The target was a KTSC domain-containing protein from Phyllobacteriaceae, or possibly one domain of it.

Target sequence: MKRLALSLTILLVAAPAGAVQTYDIGNMTCSQVQSILKRDGVAQLRYNSKSNPSLPIYNRYVSGSTFCSSRSIANLATVPTRDNPSCRVKICKRFGDR

Starting nanobody, numbered sequentially along the chain: QVQLVESGGGLVQAGGSLRLSCAASGSTTSNTVTGWYRQAPGKQRELVAAIRSSGSTYYADSVKGRFTISRDNAKNTVYLQMNSLKPGDTAVYYCNLEDKRGGILYEYWGQGTQVTVSS

This is the structural model for those sequences.
């Protein structure tokens, strides 16, 4: 009688280093949002429209220009947070070709 | 640890020129972005110009054709040449350096230099 030994092979799935995580910031403080961006370099942030609270808004934000493509630079922007309706963040803005 | 020192601000007549300098002390990698920001009274800080370590440049629309950003690697200094100055260019100008080391961004700010353009 053959004994089948089930070896539990733990697959180390490396977290996708380039994957952009999405965060719902509706209940976060400005400090929490800024810490996420500093930690992750780039993140997608979800928050509700002020004029239509059932409408989600998704945008990609960055900690700085080194996280933008070579044809983009990080520009200052704001996102609404629990404690600050104008939390300062950065978003990549493409500068044009000639 | 990097420290940034801005210089070259002052009072100038409309149509005049100024050259701002941002000298960096300390070591940086070859993966940097240096930018000039400005903040006028009652306004939000805005990006004016930036230069990547690759040499690629960015300019805000309000300054294109009048301002030129450049870098002197031997002096570890970035310059903003400001020509055809207008009263609307009056602001505190800040140097910003992003230095990316091993996937981590380190950001540094100067203390600012005042530019005042009189009509």
């Amino acid at each position: 009688m053959k004994r089948l030994a089930l070896s539990l092979t733990i697959l180390l799935v490396a977290a996708p280093a380039g994957a952009v995580q999405t965060y719902d910031i509706g209940n976060m403080t400005c400090s929490q949002v800024q810490s996420i961006l500093k930690r992750d370099g780039v993140a997608q942030l979800r928050y509700n429209s002020k004029s239509n609270p059932s409408l989600p808004i998704y945008n990609r934000y960055v900690s700085g220009s080194t996280f933008c493509s070579s044809r983009s630079i990080a520009n200052l922007a704001t996102v609404p947070t629990r404690d600050n309706p104008s939390c300062r963040v950065k978003i990549c803005k493409r500068f044009g070709d000639r | 640890q990097v420290q940034l020192v801005e210089s070259g601000g002052g009072l100038v007549q409309a149509g005049g020129s100024l050259r701002l300098s941002c000298a960096a002390s300390g070591s940086t990698t070859s993966n940097t972005v240096t930018g000039w920001y400005r903040q006028a009274p009652g306004k939000q800080r805005e990006l004016v110009a930036a230069i990547r370590s690759s040499g690629s440049t960015y300019y805000a629309d309000s300054v294109k054709g009048r301002f030129t950003i450049s870098r002197d690697n031997a002096k570890n200094t970035v310059y903003l040449q400001m020509n055809s100055l207008k009263p609307g260019d009056t602001a505190v100008y800040y140097c910003n350096l992003e230095d990316k080391r091993g996937g981590i961004l380190y950001e540094y700010w100067g203390q600012g230099t005042q530019v005042t353009v009189s009509s």

All structures and effects were computed rather than measured, with each effect obtained by comparing predicted interfaces.

The first mutant carried Y58F in the binder's CDR2, where Tyr58 had rested against target Ile73 and Phe95. This replacement was expected to enhance affinity, and the mutant became the best design so far. Phe58 kept both contacts and added target Arg71 and Ser72, while binder Leu47 reached Phe95 and binder Arg52 reached Ile73. Losing the hydroxyl probably let the ring settle more closely into this partly hydrophobic patch.

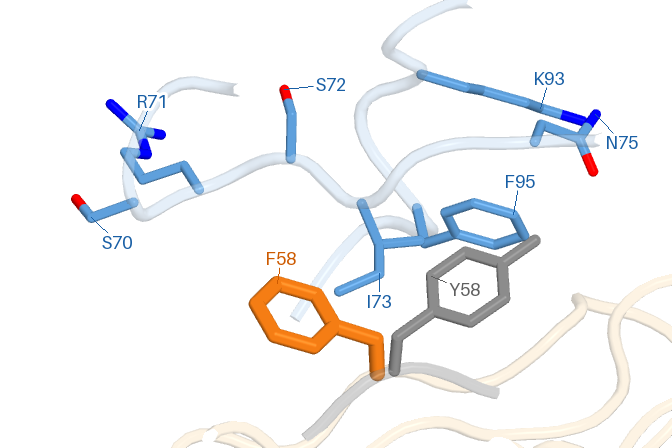
Y58F is shown near target Arg71, Ser72, Ile73 and Phe95, with the old side chain gray, the new one orange and target residues blue. The close-ups each come from a single predicted structure, whose polar contacts are dashed; the text goes by what most predictions agree on, which may be fewer bonds.

R52Y, also in CDR2, replaced an arginine that hydrogen-bonded to the backbone of target Ser65, Ser69 and Ser72 and lay against Ile73. Affinity was expected to fall sharply. No reliable binding pose emerged, presumably because tyrosine's single hydroxyl could not stand in for a guanidinium group, which can donate hydrogen bonds to several carbonyls at once.

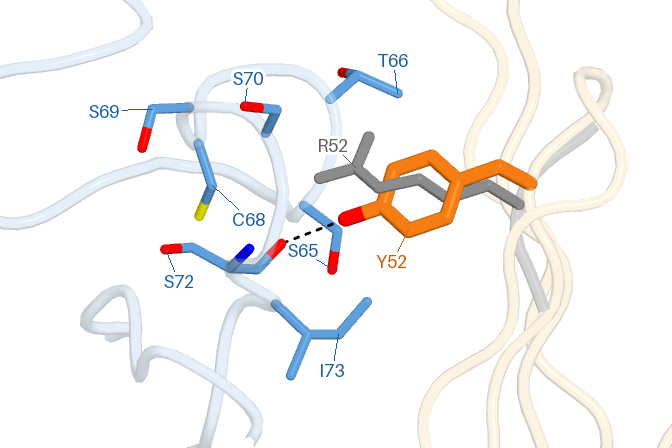
R52Y is shown with target Ser65, Ser69, Ser72 and Ile73.

In CDR1, V33R replaced a valine that touched target Ser65. It was expected to reduce affinity greatly, and the mutant could not be placed on the target with confidence. A long, charged side chain may have found no room beside this short target helix.

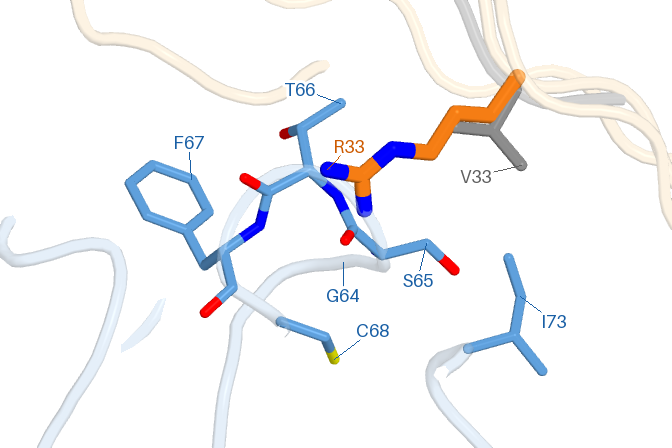
V33R, laid onto the earlier design's pose, is shown near target Ser65, Thr66 and Phe67.

E107R reversed the charge of a CDR3 glutamate that formed a salt bridge with target Lys90. A large loss of affinity was expected. Arg107 hydrogen-bonded to the backbone of target Ser63, but its positive charge sat close to Lys90, and binder Tyr37 and Arg45 lost contact with target Leu76. Turning an attraction into a repulsion probably outweighed the new bond.

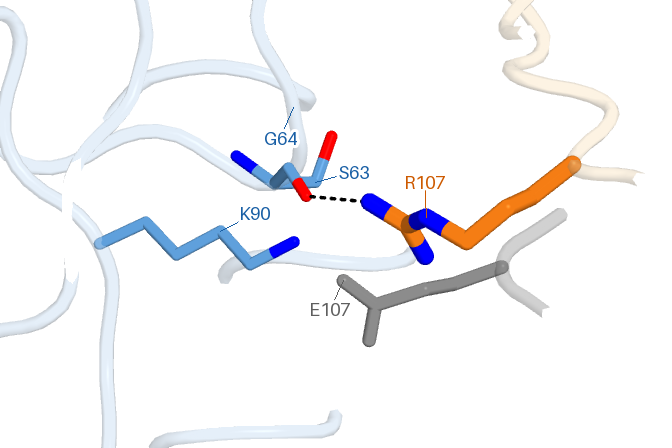
E107R is shown with target Ser63, Gly64 and Lys90.

R52K kept the positive charge of the binder residue that bridged the backbone of target Ser65, Ser69 and Ser72. The replacement was expected to reduce affinity. Lys52 still bonded to Ser69 and Ser72 and touched Ile73, but it missed Ser65. Charge alone seemed insufficient, since lysine's compact amino group spans less than arginine's broad, flat tip.

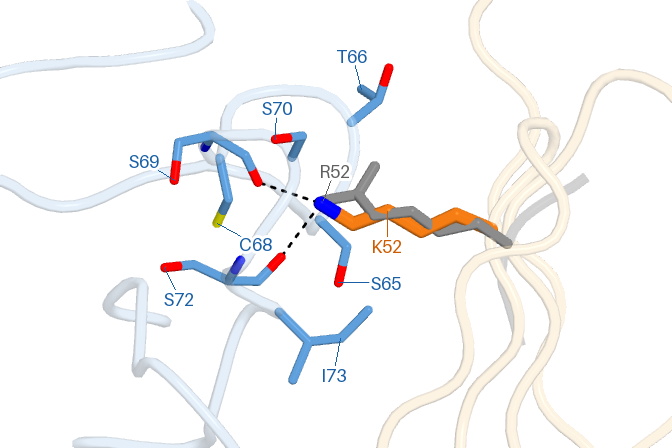
R52K is shown beside target Ser65, Ser69, Ser72 and Ile73.

N31H altered a CDR1 asparagine that only grazed target Thr66. Affinity was expected to stay about the same, so the Y58F mutant remained the best design so far. His31 made equally little contact, which suggested that neither side chain contributed much directly.

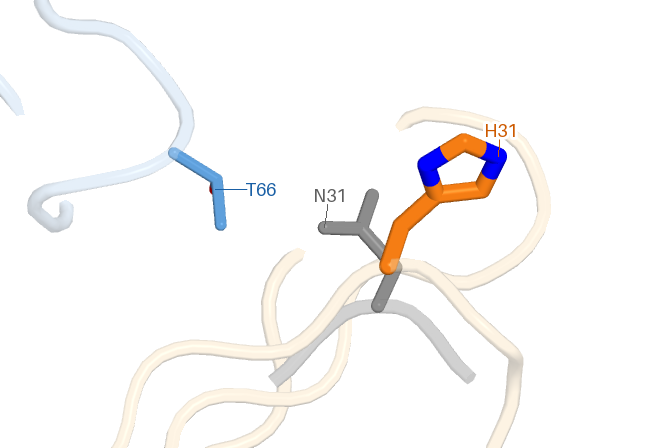
N31H is shown with target Thr66.

F58T removed the binder ring that lay across target Arg71, Ser72, Ile73 and Phe95. This was expected to reduce affinity substantially. Thr58 retained only Ile73 and Phe95, while binder Tyr37 lost target Leu76 and binder Arg52 lost Ile73. A small, polar side chain apparently could not cover the same surface.

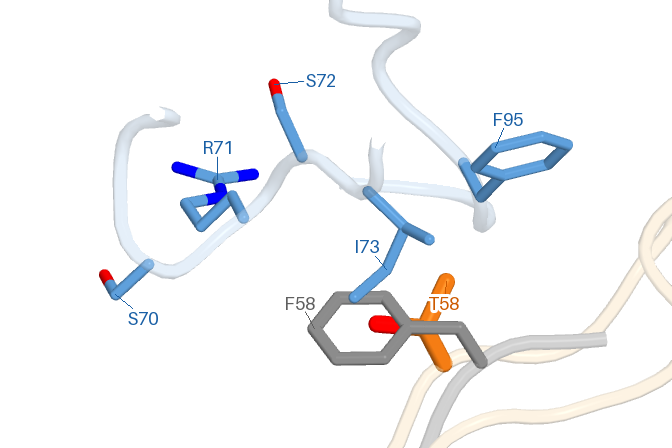
F58T is shown among target Arg71, Ser72, Ile73 and Phe95.

R52A cut the binder's arginine, with its bonds to three target serines, back to a methyl group. The expected result was a steep drop in affinity. The complex had no dependable pose, consistent with alanine lacking both the reach and the hydrogen-bond donors.

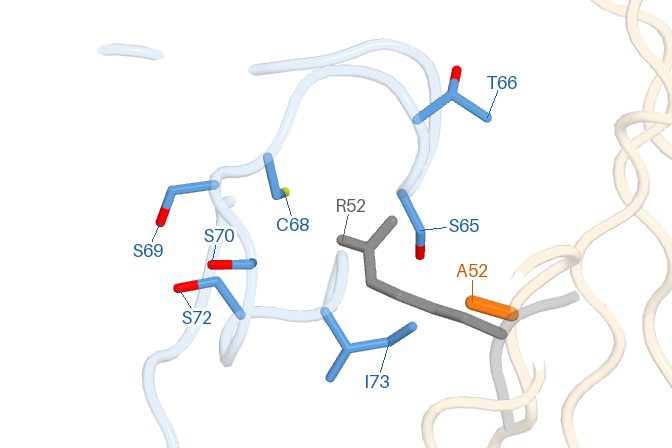
R52A is shown with target Ser65, Ser69 and Ser72.

R52N put a short, neutral amide in place of the same backbone-binding arginine. It was expected to reduce affinity severely, and the binder's placement was again uncertain. Asparagine can donate hydrogen bonds, but it was probably too short to bridge these sites.

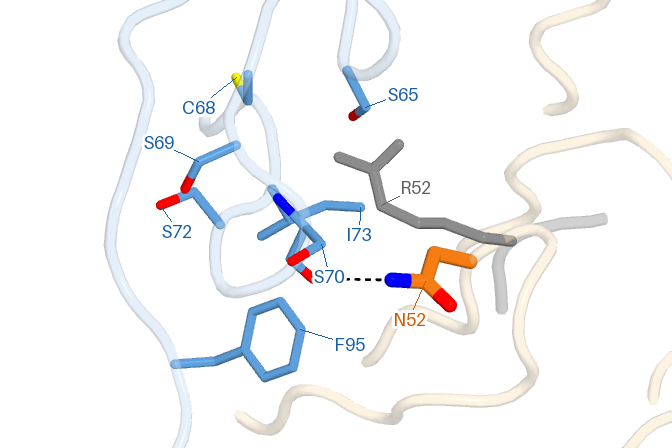
R52N is shown near target Ser65, Ser69, Ser72 and Ile73.

L105I changed a CDR3 leucine whose side chain touched target Ser63, Gly64 and Phe67 and whose backbone hydrogen-bonded to target Lys38. An enhancement of affinity was expected, making Y58F+L105I the best design so far. Ile105 kept only Gly64 and Phe67, and binder Lys100 lost contact with target Thr66, so the contacts did not explain the gain. Isoleucine's branching near the backbone may have steadied the loop.

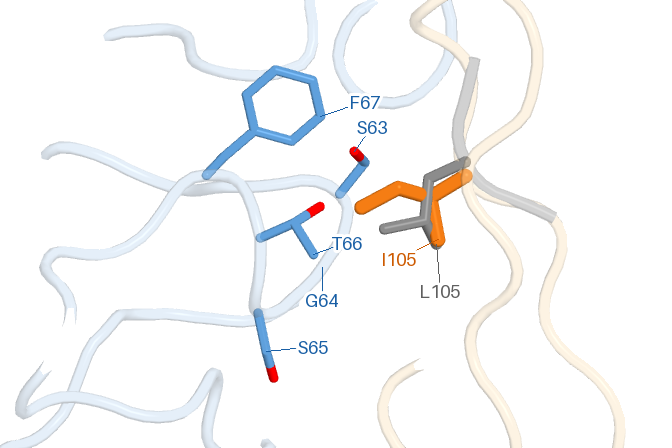
L105I is shown beside target Ser63, Gly64 and Phe67.

Nearby in CDR3, K100R replaced a lysine that leaned on target Phe67. This mutant was expected to have enhanced affinity, and the best design so far became Y58F+K100R+L105I. Arg100 touched both Thr66 and Phe67 and hydrogen-bonded to the side chain and backbone of Thr66. Binder Ile105 also restored the backbone bond to target Lys38. The guanidinium's extra reach and donors probably anchored the loop to the target helix.

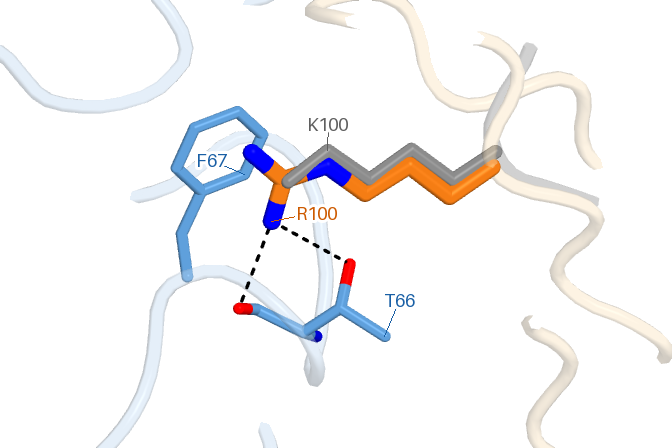
K100R is shown with target Thr66 and Phe67.

R52K was then made in this triple mutant, where Arg52 still held the backbone of target Ser65, Ser69 and Ser72. Reduced affinity was expected. Lys52 again missed Ser65, and binder Glu98 lost a hydrogen bond to that serine as well. The CDR3 replacements apparently had not eased the need for arginine.

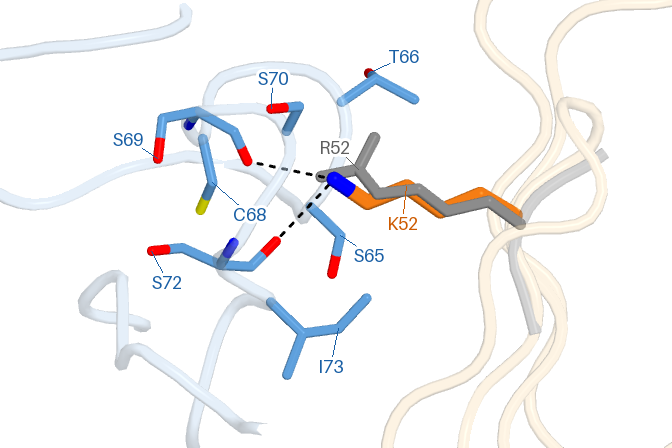
R52K is shown among target Ser65, Ser69, Ser72 and Ile73.

R52Y was also repeated in the triple mutant, replacing the same three backbone bonds and the contact with target Ile73. It was expected to reduce affinity markedly. As before, no trustworthy pose was found, suggesting that the rest of the interface could not compensate.

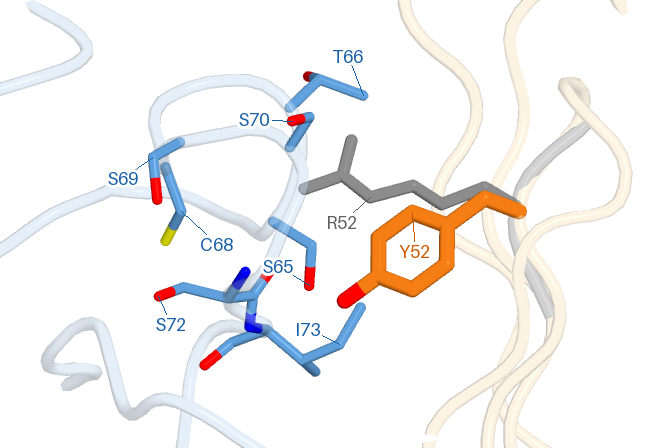
R52Y, laid onto the earlier design's pose, is shown with target Ser65, Ser69 and Ser72.

F58G removed the whole side chain of binder Phe58, which now touched target Ser70, Arg71, Ile73 and Phe95. Affinity was expected to decrease. Gly58 merely brushed target Phe95 and Gly96, probably leaving the patch exposed. The contacts did not explain why the penalty was milder than for threonine, although the two were tested in different backgrounds.

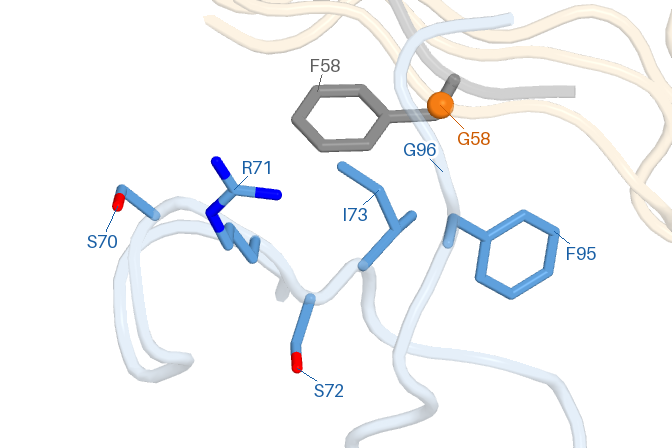
F58G is shown near target Ser70, Arg71, Ile73, Phe95 and Gly96.

N31G took away the CDR1 side chain that lightly touched target Thr66. A large reduction in affinity was expected. Gly31 had no lasting contact with the target. Elsewhere, binder Tyr59 lost its contacts with target Gly96 and Arg98, and binder Arg100 lost its bond to the Thr66 backbone, though a few new contacts formed. Because histidine had been tolerated, the cause may have been glycine's flexibility unsettling the loop and shifting the binder.

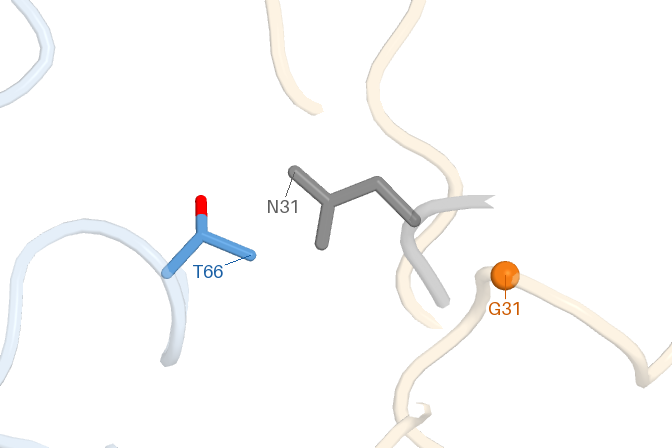
N31G is shown beside target Thr66.

I105A shortened the CDR3 isoleucine that sat against target Gly64 and Phe67 and bonded through its backbone to target Lys38. This was expected to reduce affinity greatly. Ala105 kept Lys38 and Phe67 but lost Gly64. Binder Glu98 shifted its hydrogen bonding toward target Thr66 and lost its salt bridge to target Lys90, and binder Arg100 lost a bond to Thr66. Hydrophobic bulk here probably helped hold the neighboring polar residues in place.

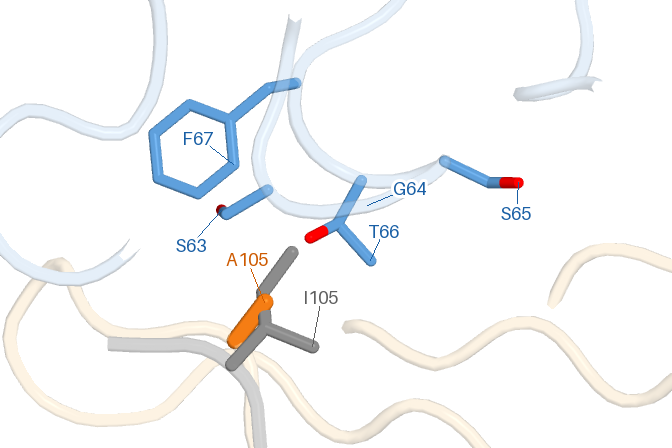
I105A is shown with target Gly64, Thr66 and Phe67.

R52F put a nonpolar ring in place of the binder arginine bonded to target Ser65, Ser69 and Ser72. Much weaker affinity was expected, and the mutant adopted no convincing pose. Phenylalanine's side chain has no hydrogen-bond donors, so it presumably left the target backbone unsatisfied.

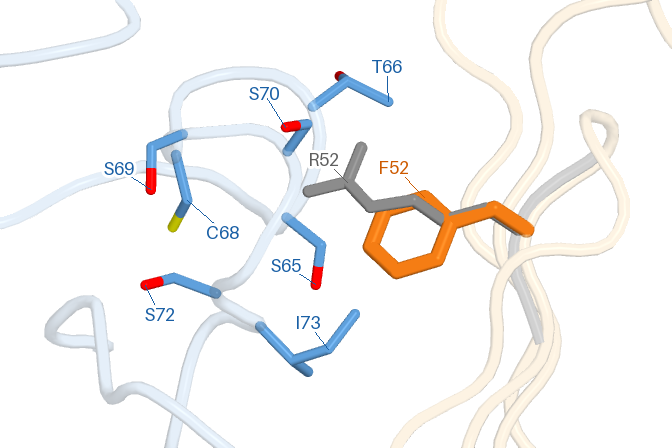
R52F, laid onto the earlier design's pose, is shown near target Ser65, Ser69, Ser72 and Ile73.

The best design overall was Y58F+K100R+L105I. Its interface was predicted with confidence, and its affinity was expected to be far higher than that of the starting nanobody.

Final sequence: QVQLVESGGGLVQAGGSLRLSCAASGSTTSNTVTGWYRQAPGKQRELVAAIRSSGSTFYADSVKGRFTISRDNAKNTVYLQMNSLKPGDTAVYYCNLEDRRGGIIYEYWGQGTQVTVSS

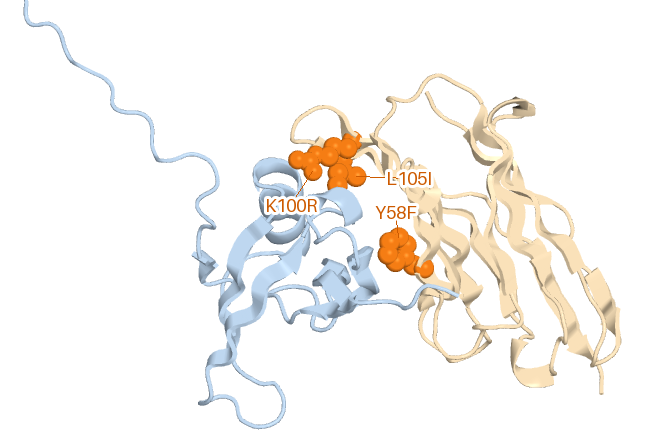
The whole final complex is shown with the target pale blue, the binder pale orange and the side chains that differ from the start as orange spheres.

Against this target, the predictions favored arginine at binder position 52, bridging the backbone of target Ser65, Ser69 and Ser72. Lysine was only a partial substitute, and short or aromatic residues fared far worse. At binder position 58 they favored an aromatic ring over target Ile73 and Phe95, with phenylalanine ahead of tyrosine. In CDR3 they favored arginine at 100 to bond with target Thr66, a bulky aliphatic residue at 105, preferably isoleucine, against target Gly64 and Phe67, and glutamate at 107 opposite target Lys90. Binder Glu98 also paired with Lys90, and the framework residues Tyr37, Arg45 and Leu47 covered target Leu76, Ile73 and Phe95, but these positions were not varied. The predictions argued against a positive charge facing Lys90, a long charged side chain at binder position 33, small residues at 58 or 105, and glycine at 31, even though that position hardly touched the target.